# A nanobody against an enterobacterial helix-turn-helix protein

## The starting interface

The starting design was a nanobody (VHH) whose CDR loops lay across helices and strands of an HTH domain-containing protein from Enterobacteriaceae. All structures and outcomes here came from computational prediction, and real binding may differ.

Target sequence: MAPSSRSRSAERLVDIIIALHRDGNVTRSDLMQKFGITERTVYRDLQALSPIIEHDGKGQYQLLPAYQQNRCTHCPEVNGEAAQE

Starting nanobody: QVQLVESGGGPVEAGGSLRLSCAASGRTRSIFSMAWFRQAPGKEREFLSVLNWLDGSTSIADSVKGRFTMSRDPAKITVYLQMNGLKPEDTAVYYCAAARKFARDESEFRKNIHDWGQGTQVTVSS

Here is the predicted structure of the unmutated complex.
């Protein structure tokens, strides 16, 4: 049984954010294939995420640097240590 | 902090053609759509065309439809305006602009402009 349109949309946006955080990048075609969605739906999803993403102009999207980094002011990013401010 | 540099302007005879370019540098990953505008002396900036970077789709103003075409170079954040059948009333400074929305029309684009280019002069002699 498929969830409602609104519920599926919210779950998909969460899954896209998780993929961005975990894998660093998603592509438009990957999203269409993974979620079985149309180009119109991908447009809407990426538009909804636009405040927190950037892209390479070639269809790859990633989180803005500010949303990728730990908030540790003492920890170099290259160390990868997580910190709470 | 996107820098937009227009080029390809200059003098041209009526009926002629020009191809304008706009090259983006700096924080280009924040460019979700780009557009061309123009401003003739004593007039307000007129929208000409917008390109949505998501799918490469374009929309063009009725006043130049059939004569002007917008396109992009997907290898770099660069857009073009091909202008054919130029008329003296096309004389203006042509501006490139960038926005942080996948805009498909003038209204959505204008609300989200974050940078403008310096402009390139096109002068069409009769």

Residues were numbered sequentially along each chain, not by an antibody scheme. In CDR1, Arg29, Ile31 and Phe32 met the target strand around Glu54 and His55. In CDR2, Trp53 rested on target His55 and Gly57, and Leu54 on target Arg28 and Tyr43. CDR3 covered the helix carrying target Tyr43 and Gln47, while its Arg100 hydrogen-bonded to the backbone of target Ser50 and Ile53.

Every mutation was in the nanobody. Each mutant was built on, and compared with, the incumbent, the best design up to that point.

## Charged and hydrophobic contacts across the loops

Asp55→Glu + Glu108→Asp weakened the modelled interaction. Asp55 in CDR2 had sat near the like charge of target Glu39, and Glu108 in CDR3 had hydrogen-bonded to target Gln47. The mutant could not be placed with confidence. A longer acid at 55 may have worsened the repulsion, or a shorter one at 108 may have fallen short of its partner.

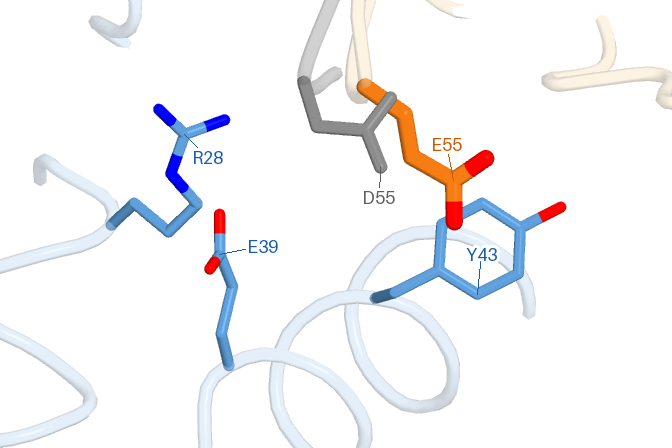
Asp55→Glu near target Arg28, Glu39 and Tyr43, with the old side chain in gray, the new one in orange and target residues in blue. Throughout, dashed lines are the polar contacts of just the one model drawn; only those that persist from model to model count as bonds in the text.

Phe32→Leu gave a poorer predicted binder. The CDR1 ring had lain against target Ser50, Ile53, Glu54 and His55, where helix gives way to strand, and no reliable pose emerged without it. Leucine is also hydrophobic, so the broad, flat shape of phenylalanine probably mattered.

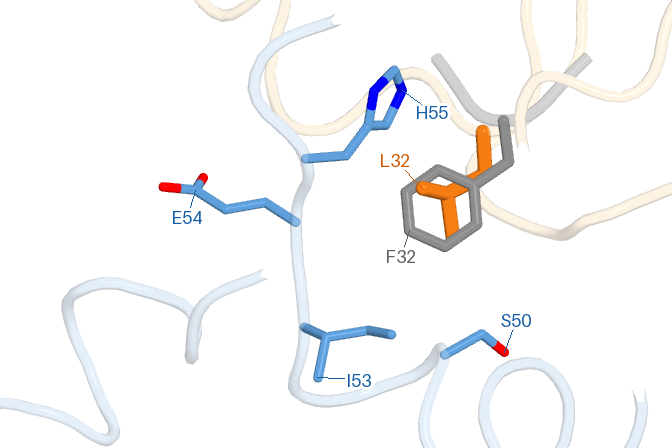
Phe32→Leu beside target Ser50, Ile53, Glu54 and His55.

Phe32→Ala + Asp55→Glu was predicted to be strongly deleterious, and its placement was uncertain. Alanine removed the ring that had covered target Ser50 and Ile53, while glutamate kept a negative charge at the position facing target Glu39. The larger drop than with Leu32 would fit a greater loss of packing, although Glu55 may have contributed.

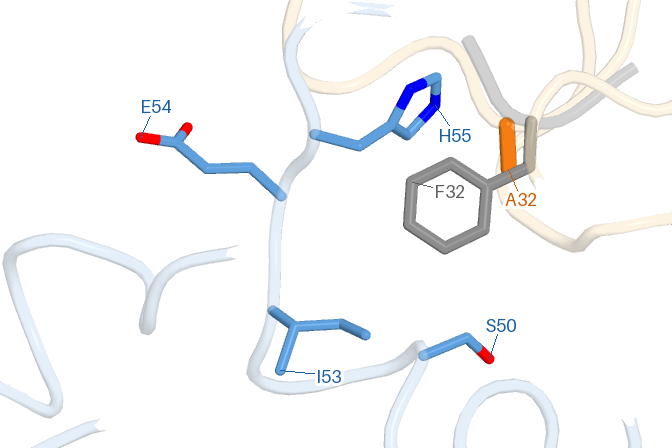
Phe32→Ala with target Ser50, Ile53, Glu54 and His55.

Arg29→Leu + Phe102→Met was far inferior by the score. Arg29 had formed a salt bridge with target Glu54, hydrogen-bonded to Gln62 and paired backbones with His55. Phe102 in CDR3 had nestled among target Tyr43, Leu46, Gln47 and Tyr61. No dependable complex was predicted. Leucine cannot form a salt bridge and flexible methionine lacks a ring, so either could have been responsible.

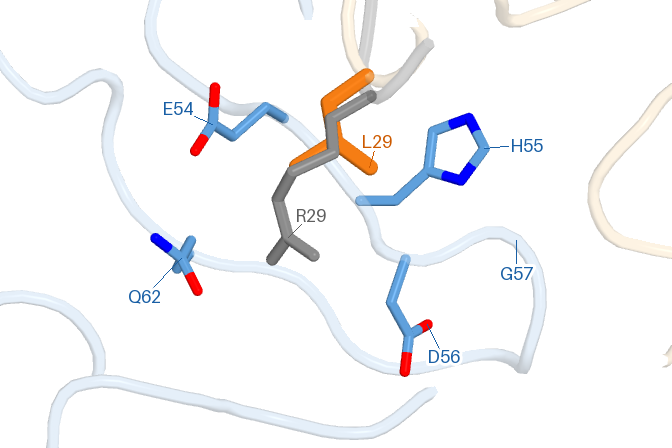
Arg29→Leu, laid onto the earlier design's pose, near target Glu54, His55, Asp56 and Gln62.

With Leu54→Gly alone, the modelled interaction became much weaker and the binding mode was unclear. Leucine had packed against target Arg28 and Tyr43. Glycine offers no side chain and loosens the backbone, which suggested that this part of CDR2 needed bulk against the helices.

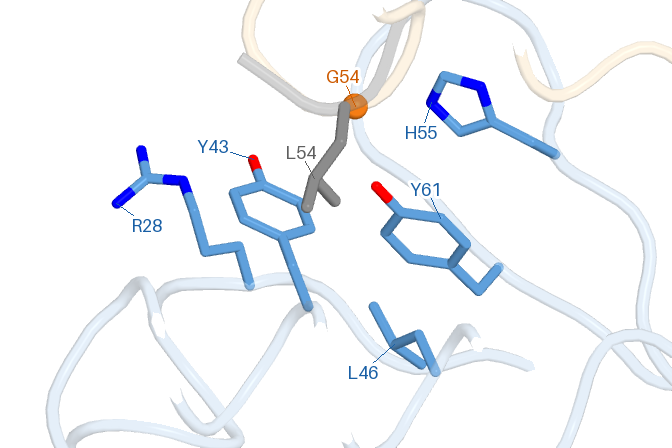
Leu54→Gly with target Arg28, Tyr43, Leu46 and Tyr61.

## CDR1 along the target strand, and the neighbouring loops

Ile31→Pro + Lys101→Arg was predicted to be beneficial and became the incumbent. Pro31 kept the backbone hydrogen bond to target His55, and Arg101 in CDR3 packed on target Gln47 as lysine had. Nearby contacts shifted: nanobody Arg29 left target Glu54 and His55 for Leu64, while nanobody Ser30 took up packing and a hydrogen bond with His55. Proline may have restrained CDR1, or arginine's flat guanidinium group may have covered Gln47 better, but neither was tested alone.

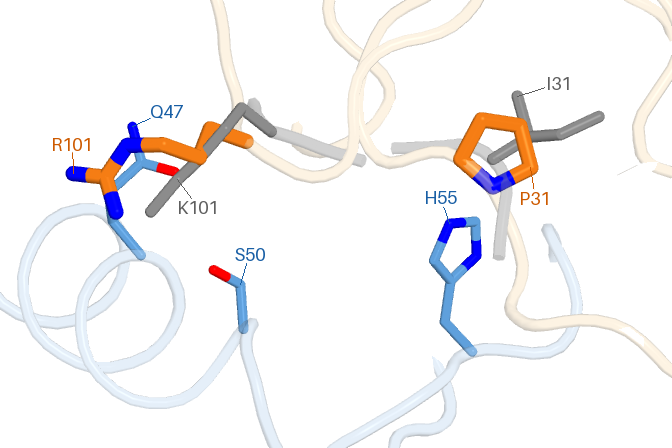
Lys101→Arg + Ile31→Pro with target Gln47, Ser50 and His55.

Pro31→Thr was predicted to be about neutral, so the incumbent kept its proline. The backbone hydrogen bond to target His55 survived again. Nanobody Arg29 recovered its salt bridge to target Glu54 and its backbone pairing with His55, giving up Leu64, and nanobody Ser30 released His55. The two arrangements of CDR1 appeared to be an even trade.

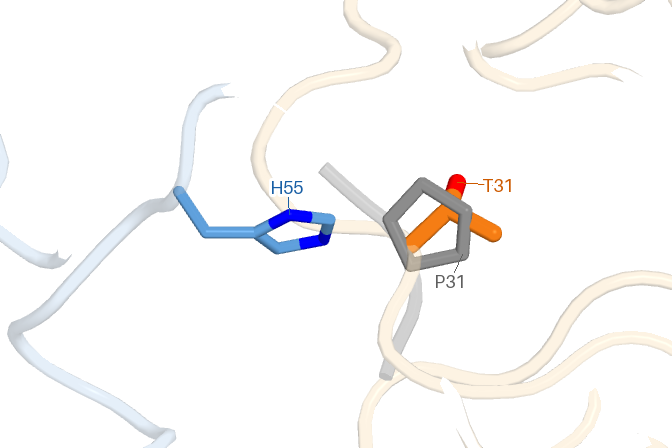
Pro31→Thr beside target His55.

Arg29→Pro + Arg100→Leu was expected to hurt badly. In the incumbent, Arg29 had hydrogen-bonded to the backbone of target Pro51 and leaned on Leu64, while Arg100 had bonded to the backbone of target Ser50 and Ile53. The prediction did not settle on a convincing pose. Exposed backbone carbonyls suit hydrogen-bond donors, and neither new side chain could serve as one.

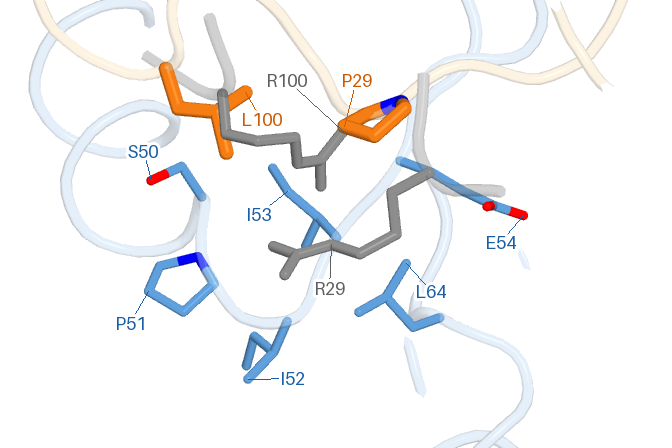
Arg29→Pro + Arg100→Leu with target Ser50, Pro51, Ile53 and Leu64.

Phe32→Tyr + Asn52→Leu made a far poorer predicted binder, with no trustworthy placement. Phe32 had packed on target Ser50, Ile53 and His55, and Asn52 in CDR2 had hydrogen-bonded to target Tyr43. The added hydroxyl at 32 might have crowded a snug site, while leucine at 52 could not keep the polar link. Their shares of the loss remained unknown.

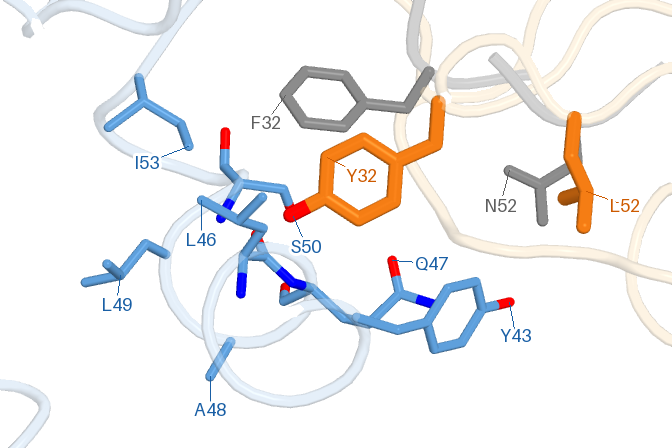
Phe32→Tyr + Asn52→Leu, laid onto the earlier design's pose, near target Tyr43, Leu46, Ser50 and Ile53.

Arg29→Ile + Arg101→Ser greatly weakened the modelled interaction. The arginines had reached target Pro51 and Leu64 from CDR1 and target Gln47 from CDR3, and the mutant's position was left in doubt. Isoleucine has no side-chain donor for the Pro51 backbone, and serine was probably too short to cover Gln47.

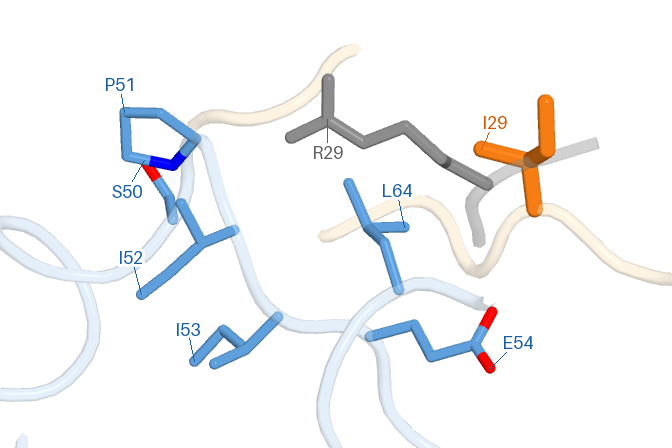
Arg29→Ile near target Pro51, Glu54 and Leu64.

Pro31→Thr + Asn52→Asp was superior by the score, and both mutations were carried forward. Thr31 held the backbone bond to target His55, and CDR1 rearranged as it had with threonine alone, restoring the salt bridge from Arg29 to target Glu54. Because that single mutation had been neutral, the gain pointed to Asp52. It hydrogen-bonded to target Tyr43 just as asparagine had, so the contacts did not explain the difference, though a carboxylate can be a stronger acceptor for a tyrosine hydroxyl.

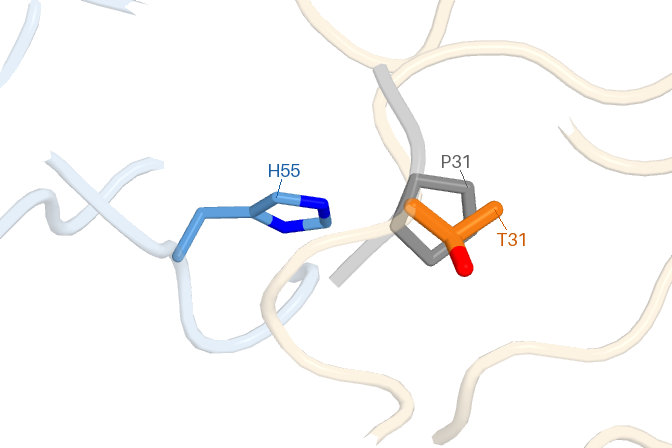
Pro31→Thr next to target His55.

## Around target Tyr43, Gln47 and Glu54

Asp52→Glu + Arg104→Pro was predicted to be highly deleterious. Both original residues had engaged target Tyr43, Asp52 through its hydrogen bond and Arg104 through packing from CDR3. The mutant yielded no credible arrangement. Glutamate's extra carbon may have misplaced the carboxylate, and proline may have bent CDR3 as well as removing a long side chain.

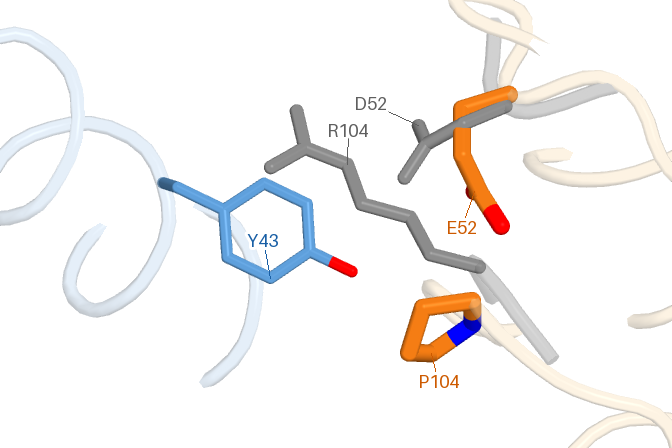
Arg104→Pro + Asp52→Glu, laid onto the earlier design's pose, around target Tyr43.

Arg101→Ser + Glu108→Met came out far inferior by the score. Arg101 had packed on target Gln47 and Glu108 had hydrogen-bonded to it. Ser101 only grazed target Gln47 and Ser50, and Met108 found no lasting partner. Stripping both contacts from the same glutamine was a plausible cause.

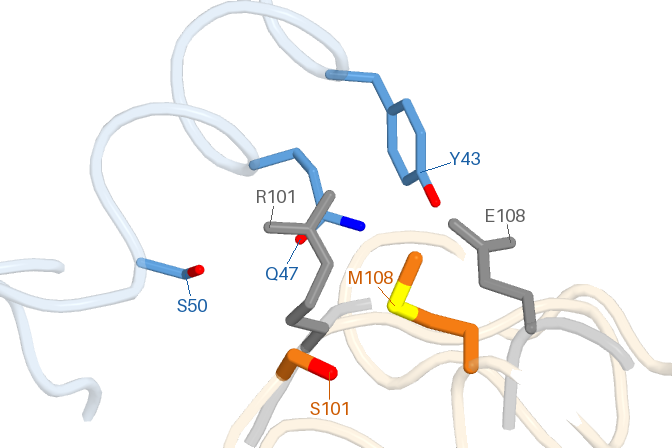
Arg101→Ser + Glu108→Met with target Tyr43, Gln47 and Ser50.

For Arg29→Ala + Arg101→Ser, the modelled interaction was again much weaker, and the pose could not be trusted. Alanine gave up the salt bridge to target Glu54 and the long side chain that had lain along Glu54, His55 and Asp56. Serine shortened the reach toward target Gln47. Every mutant containing Ser101 had fared badly, but each had carried another mutation too.

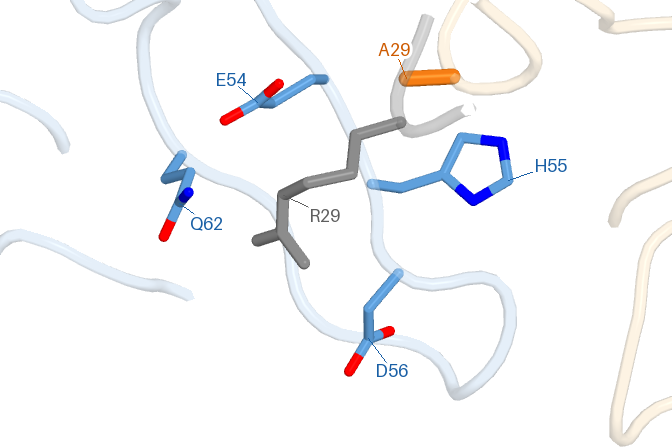
Arg29→Ala with target Glu54, His55, Asp56 and Gln62.

## The CDR2 tip and the target helices

Leu54→Phe strengthened the modelled interaction and was adopted into the incumbent. Leucine had touched target Arg28, Tyr43 and Tyr61. Phenylalanine kept Arg28 and Tyr43, exchanged Tyr61 for Glu39 and Val42, and added a hydrogen bond from its backbone to Arg28. Nanobody Asp52 now also packed on target Tyr43. Together with the glycine result, this suggested a patch that rewarded a large hydrophobic side chain spanning the helical surface.

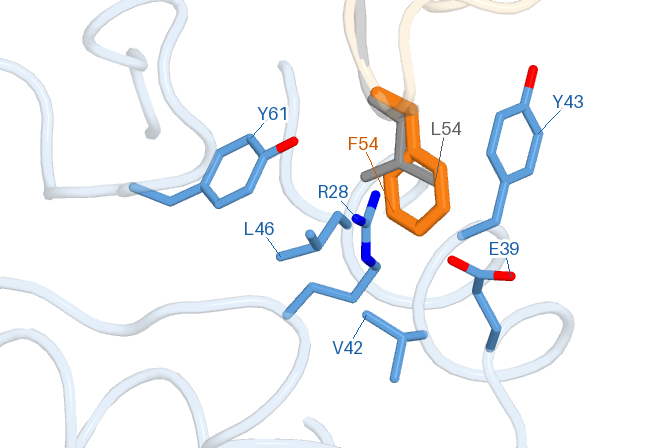
Leu54→Phe among target Arg28, Glu39, Val42, Tyr43 and Tyr61.

Trp53→Asn + Phe102→Gln was expected to hurt. Asn53 still touched target His55 but no longer reached Gly57. Gln102 stayed on target Tyr43 and Gln47 and hydrogen-bonded to the Tyr43 backbone, yet lost Leu46 and Tyr61. Elsewhere, nanobody Phe32 traded target Ser50 for Tyr61, and nanobody Arg101 bonded to the backbone of target Gln47. The new polar contacts apparently did not make up for the lost aromatic packing.

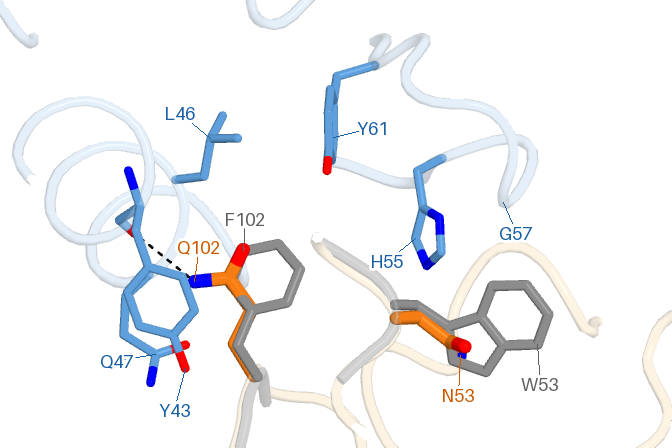
Phe102→Gln + Trp53→Asn with target Tyr43, Leu46, Gln47, His55, Gly57 and Tyr61.

Asp52→Pro + Phe54→Ile produced a much poorer predicted binder. Pro52 made no consistent target contact, forfeiting the hydrogen bond and packing with target Tyr43. Ile54 kept its backbone bond to target Arg28 and packed on Tyr43 and Leu46, but lost the packing on Arg28, Glu39 and Val42. Nanobody Glu108 regained a hydrogen bond to target Gln47, which evidently did not compensate.

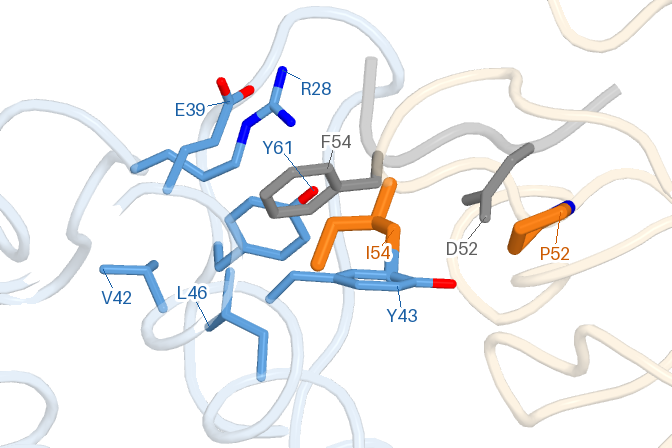
Phe54→Ile + Asp52→Pro with target Arg28, Glu39, Val42, Tyr43 and Leu46.

## The resulting design

The best design overall was the incumbent established by Leu54→Phe. Relative to the start, it carried Ile31→Thr + Asn52→Asp + Leu54→Phe + Lys101→Arg. It was a far better predicted binder than the starting nanobody, although confidence in its interface was only moderate.

Final nanobody: QVQLVESGGGPVEAGGSLRLSCAASGRTRSTFSMAWFRQAPGKEREFLSVLDWFDGSTSIADSVKGRFTMSRDPAKITVYLQMNGLKPEDTAVYYCAAARRFARDESEFRKNIHDWGQGTQVTVSS

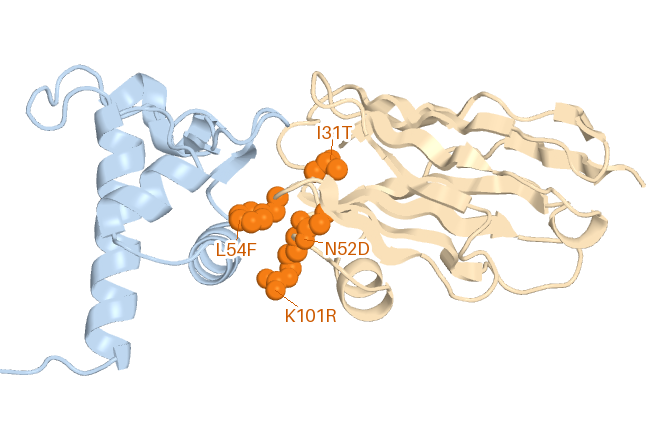
The whole final complex, with the target in pale blue, the nanobody in pale orange and the side chains that differ from the start as orange spheres.

## What the target wanted from a binder

The predictions favored aromatic packing supported by well-placed polar groups. The clearest evidence came from single mutations. At nanobody position 54, phenylalanine beat leucine against target Arg28, Glu39, Val42 and Tyr43, and glycine was far worse than leucine. At position 32, phenylalanine beat leucine over target Ser50, Ile53 and His55. Paired mutations also supported keeping Phe102 against target Tyr43, Leu46 and Tyr61, and Trp53 over target His55 and Gly57.

Target Tyr43 was a hub, and the predictions preferred a short hydrogen-bond acceptor, aspartate, at nanobody position 52 beside it, with Arg104 packing nearby. They also favored keeping long, basic side chains: Arg29 by target Glu54, Arg101 on target Gln47 and Arg100 in CDR3, though none was changed in isolation. Position 31 bonded to target His55 through its backbone and accepted threonine or proline about equally.

The changes to avoid, by these predictions, were shrinking the aromatic residues and replacing the arginines with small or nonpolar ones. Mutants with leucine, glutamate or proline at 52, or with a longer acid at 55 near target Glu39, also lost ground, always in company with another mutation.